Client: How does a binder cover exposed hydrophobic side chains on a set of β-strands while satisfying the charged and polar groups beside them? That is the problem at this site on a DUF2188 domain-containing protein from Sphingobium.

The target sequence is: MPLPHARYIVLEHEGVWKINLDNRYYGPFATREAAVQNATDTARKASGAGYPASVLLMRGTAFETLWTSVPPDGA

The starting binder, a nanobody, is: EVQLVESGGGLVQPGGSLTLSCAASGFTFSRYFMAWYRQAPGKKRELVAFIFDDGGTFYMDSVKGRFTISRDNAKNSVYLQMNSLRAEDTAVYYCAAGVLNTTDQSWGQGTLVTVSS

Consultant: Burying hydrophobic surface is favorable, but polar groups that lose their water need new partners. Every structure and outcome here is a computed prediction, untested by experiment. Numbering runs sequentially along each chain, without an antibody scheme, and each round is compared with the parent, the best design so far.

Client: The first round is R31K, in CDR1. What happens?

Consultant: R31 only grazes target D73. By the model, the variant is about as likely to bind as the parent, which stays. Lysine keeps the charge but finds no lasting partner, suggesting that little rests on this contact.

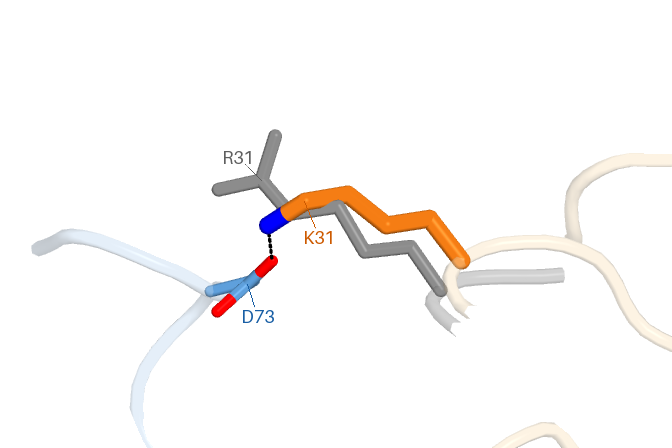
R31K near target D73, with the old side chain gray, the new one orange and the target's residues blue. Dashes in these pictures mark polar contacts in a single prediction; the text goes by what most predictions agree on, which may be fewer bonds.

Client: What about F50T in CDR2 with V99L in CDR3?

Consultant: F50 lies against target F63, while V99 has no consistent contact. The pair is far more likely to bind, by the model, and becomes the parent. T50 still meets F63, binder F33 and F52 now reach it too, and binder D54 hydrogen-bonds to target H5. L99 stays off the target. A smaller residue at 50 may let its neighbors close around F63, though neither change is isolated.

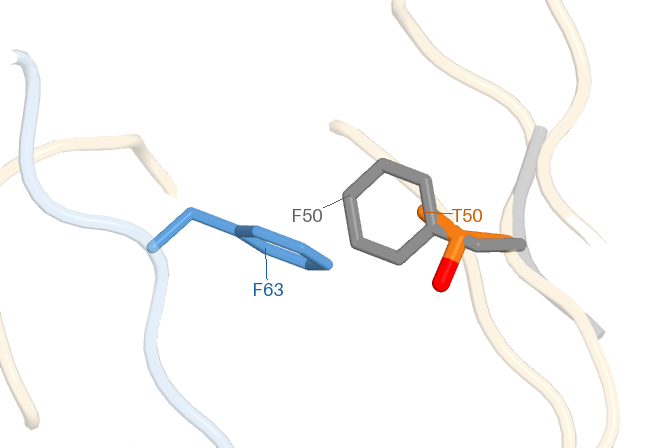
F50T beside target F63.

Client: And N101R with Q105Y, both in CDR3?

Consultant: N101 pairs backbone to backbone with target F63 and hydrogen-bonds to the backbone and side chain of target T65. Q105 bonds to both parts of target T61. The model makes this variant less likely to bind, so the parent stays. R101 lies against target P72, while Y105 meets target A62 and bonds to the F63 backbone. Those contacts probably cannot repay the lost hydrogen bonds.

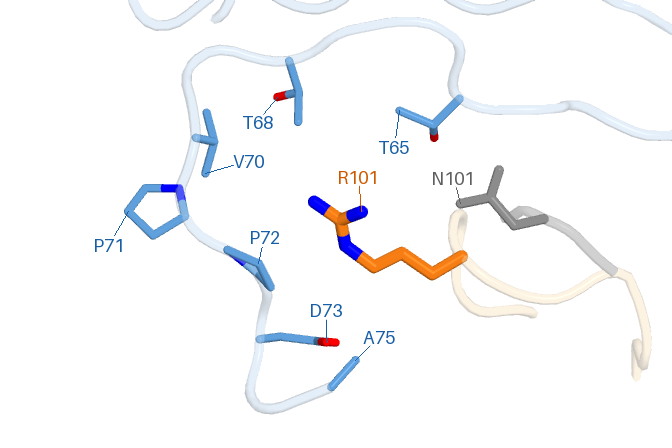
N101R with target residues including T65, P72 and D73.

Client: How do G56S in CDR2 and L100E in CDR3 fare?

Consultant: G56 brushes target R7, and L100 rests on target L56 and F63. Predicted binding is far less likely, and both changes are dropped. S56 hydrogen-bonds to R7 and E100 forms a salt bridge with it, but binder N101 loses its bonds to the target backbone. A charge in place of hydrophobic contact may unsettle CDR3.

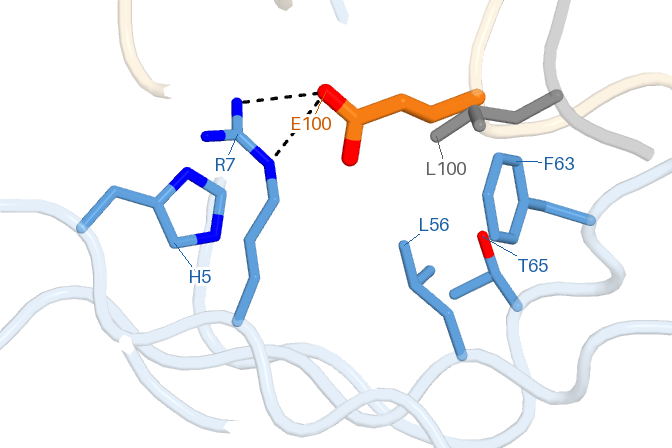
L100E among target H5, R7, L56, F63 and T65.

Client: What of D53Y with F58A, in CDR2?

Consultant: D53 has no regular partner, whereas F58 spans target I9, N20, M58 and F63. This design is far less likely to bind in the model and is set aside. Y53 just reaches target R7, and A58 only skims target I9, N20 and N23. Binder T57 also loses its backbone bond to N23. The likeliest cause is that a methyl group cannot fill the ring's space.

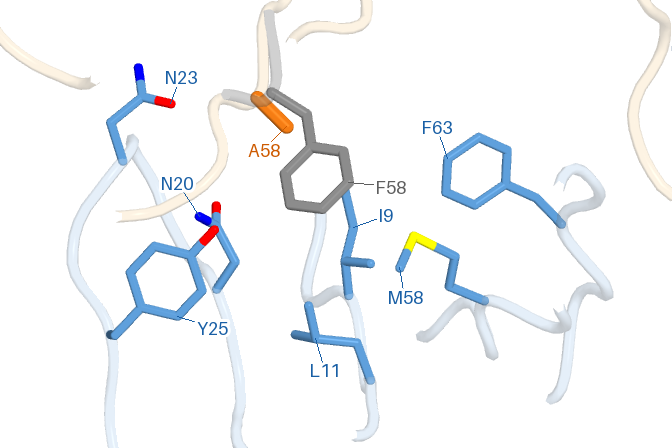
F58A facing target I9, N20, N23, M58 and F63.

Client: Suppose the only change is T50L.

Consultant: T50 touches target F63. With leucine the design is more likely to bind, by the model, and L50 is carried forward. It also touches F63, while binder F52 and L100 lose contact with that ring. Leucine plausibly gives an aromatic side chain a better hydrophobic partner than threonine does.

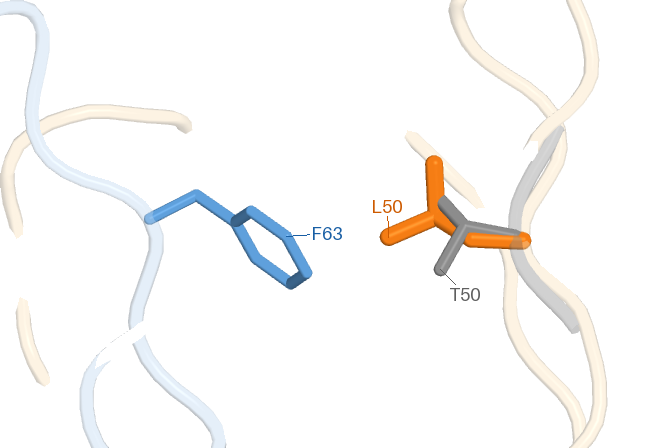
T50L next to target F63.

Client: What follows from D53S and G56Q?

Consultant: In this parent, D53 sits near the like charge of target D73, and G56 lightly touches target R7. The model finds the pair more likely to bind, making it the new parent. Q56 hydrogen-bonds to R7 and the backbone of target H5, while S53 has no stable contact. Added bonds, relief from repulsion or both could explain the gain.

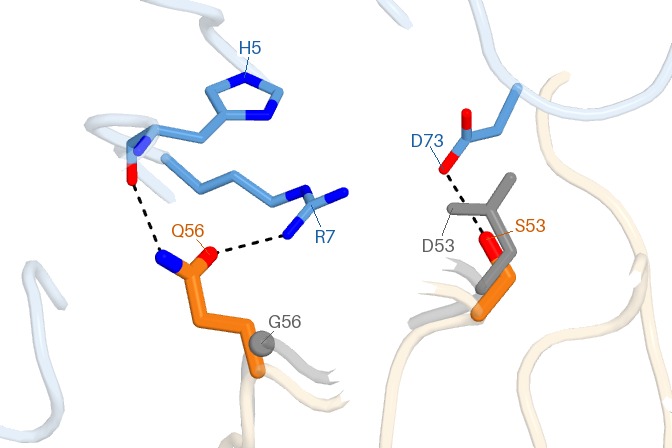
G56Q and D53S with target H5, R7 and D73.

Client: How about R31Q?

Consultant: R31 now just brushes target A75. The predicted likelihood of binding is essentially unchanged, and so the parent remains. Q31 holds no contact, and binder Y37 gains a bond to the backbone of target T61. Position 31 again looks peripheral.

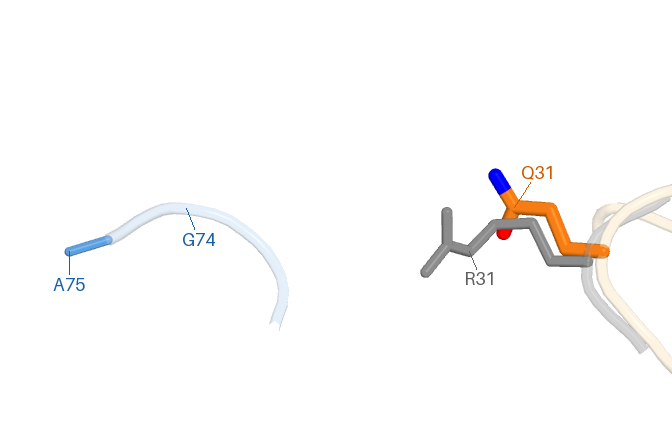
R31Q near target G74 and A75.

Client: And N101Y together with Q105Y?

Consultant: N101 still bonds to target F63 and T65, and Q105 to target T61. Binding becomes far less likely, by the model, and neither change is kept. Y101 lies against target P72, and Y105 meets target A62 and the F63 backbone. CDR1 gains bonds to the target's tail, but binder F33 leaves F63. The rings seem unable to reproduce the amides' bonding pattern.

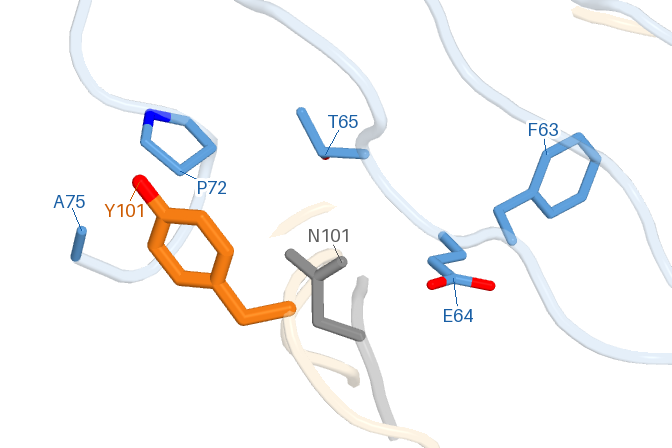
N101Y with target F63, E64, T65, P72 and A75.

Client: What does L99F do alone?

Consultant: L99 makes only glancing contact with target G74. The variant is far less likely to bind, the model predicts, so leucine stays. F99 scarcely reaches target F63, and CDR1 picks up contacts with the tail. Meanwhile binder F52, T57 and F58 lose contacts with target I9, N23 and M58, respectively. Extra bulk here may shift how the whole binder sits.

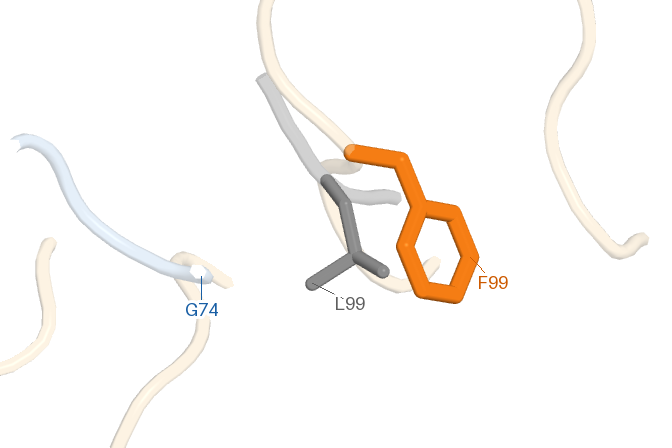
L99F near target G74.

Client: What about R31S with L50F?

Consultant: R31 grazes target A75, and L50 sits against target F63. By the model, this combination is far less likely to bind, and the parent stands. S31 has no lasting contact. F50 meets F63, but binder F33 loses that ring and binder L100 leaves target L56. Since other changes at 31 are neutral, crowding at 50 is the stronger suspect.

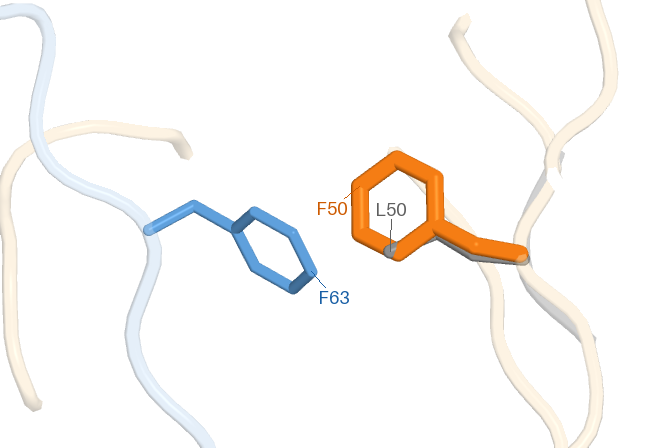
L50F beside target F63.

Client: How do N101R and Q105Y behave on the current parent?

Consultant: The original residues make the same bonds to target F63, T65 and T61 as before. This time the modelled design is far less likely to bind, and it is dropped. R101 merely skims target T65 and the tail, while Y105 again meets target A62 and the F63 backbone. Binder F33 and F52 lose target F63 and I9, respectively, so the disruption appears to spread beyond CDR3.

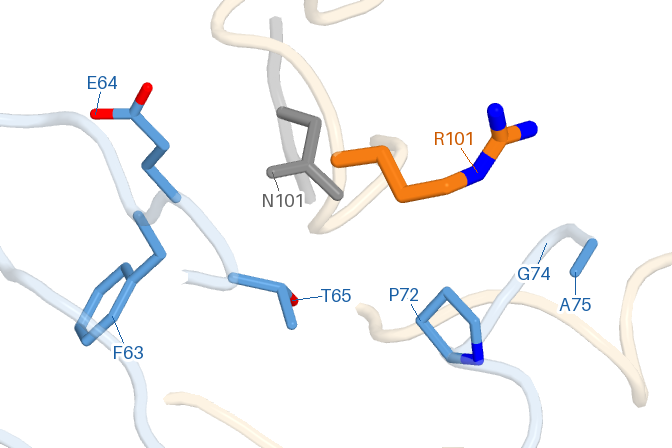
N101R with target F63, T65, P72, G74 and A75.

Client: And F33I, in CDR1?

Consultant: F33 leans on target F63. Isoleucine leaves the design less likely to bind, by the model, so F33 is retained. I33 makes no consistent target contact, probably because the shorter, branched side chain lacks the ring's reach.

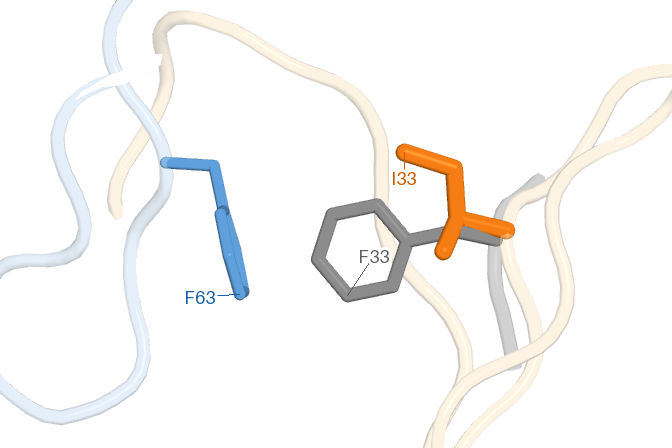
F33I near target F63.

Client: What happens with L100Y and Q105V?

Consultant: L100 touches target L56, and Q105 hydrogen-bonds to target T61. The prediction is that binding is far less likely, and the parent is kept. Y100 engages target P72 and D73 instead, V105 hardly reaches T61, and binder F33 loses target F63. Valine's side chain cannot hydrogen-bond, and tyrosine may draw the loop toward the tail, so either could contribute.

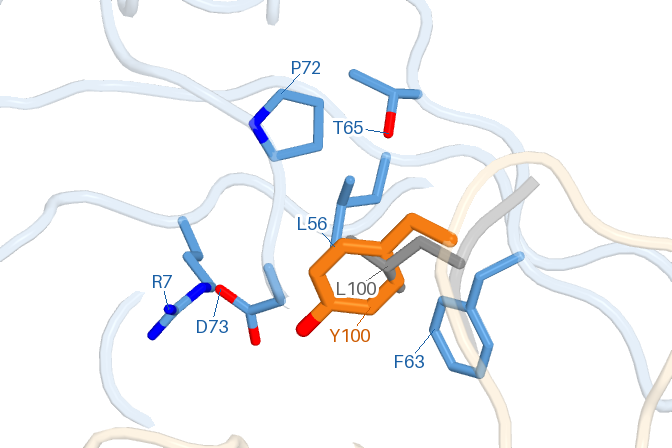
L100Y among target L56, F63, P72 and D73.

Client: How about S53L with D54P, in CDR2?

Consultant: S53 has no fixed partner, while D54 forms a salt bridge with target R7. The model rates the variant less likely to bind, and it goes no further. L53 gains contact and a backbone bond with target A75, but P54 holds nothing. Losing the salt bridge probably outweighs that gain, and proline may also constrain the loop.

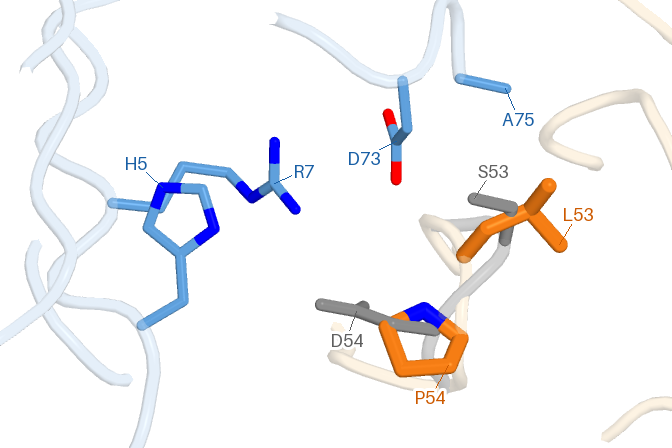
S53L and D54P with target H5, R7, D73 and A75.

Client: What of S53I with F58D?

Consultant: S53 is free of the target, and F58 covers target I9, N20, M58 and F63. This pair is far less likely to bind, by the model, and is discarded. The binder cannot be placed reliably, so there are no new contacts to interpret. A carboxylate would presumably be costly to bury on that largely hydrophobic patch.

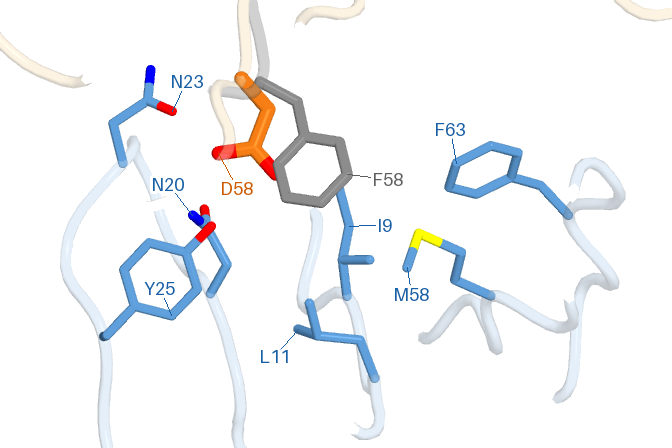
F58D, laid onto the parent's pose, with target I9, N20, M58 and F63.

Client: And F52Y in CDR2 with N101S in CDR3?

Consultant: F52 lies across target R7, I9 and L56, and N101 bonds to target F63 and T65. Modelled binding is far less likely, so the parent stays. The predicted arrangement is too uncertain for contacts to explain why. The added hydroxyl may fit poorly, or serine may be too short to bond as asparagine does.

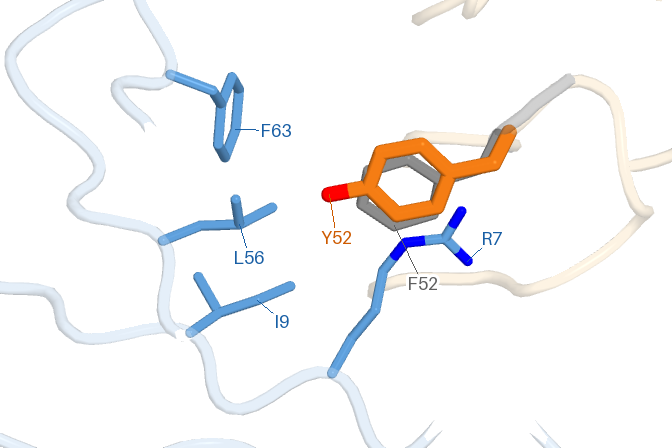
F52Y, laid onto the parent's pose, with target R7, I9, L56 and F63.

Client: Which design comes out best overall?

Consultant: The one from the seventh round, which differs from the start by F50L, D53S, G56Q and V99L. By the model it is far more likely to bind than the start, and its interface is predicted with confidence.

Its sequence is: EVQLVESGGGLVQPGGSLTLSCAASGFTFSRYFMAWYRQAPGKKRELVALIFSDGQTFYMDSVKGRFTISRDNAKNSVYLQMNSLRAEDTAVYYCAAGLLNTTDQSWGQGTLVTVSS

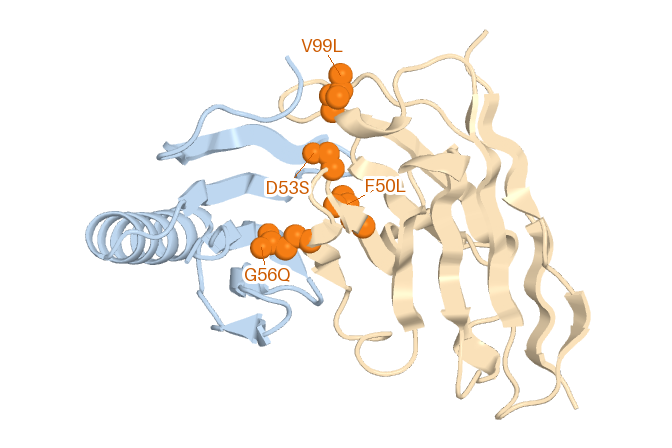
The final complex, with the target pale blue, the binder pale orange and the side chains that differ from the start as orange spheres.

Client: So what does this target want from a binder?

Consultant: The predictions favor a closely fitted hydrophobic center. Binder F58 and F52 cover the patch around target I9, with binder M60 on target L11 and M58, and binder L100 on target L56. Target F63 is best served by an aromatic ring at binder position 33 and a medium-sized aliphatic residue at 50. At 99, leucine is favored over phenylalanine despite little direct contact.

Around that center, they favor specific polar partners: binder D54 and Q56 for target R7, binder T57 and Y59 for target N23, and the amides of binder N101 and Q105 for target T65 and T61. A small neutral residue suits binder position 53, and 31 tolerates lysine or glutamine. Many of these preferences rest on paired changes or contacts alone, so individual contributions remain uncertain.

The predictions argue against phenylalanine at 50 or 99, removing the rings at 33 or 58, acidic residues at 58 or 100, and replacing the CDR3 amides. They also discourage trading contacts on the target's strands for new ones on its tail.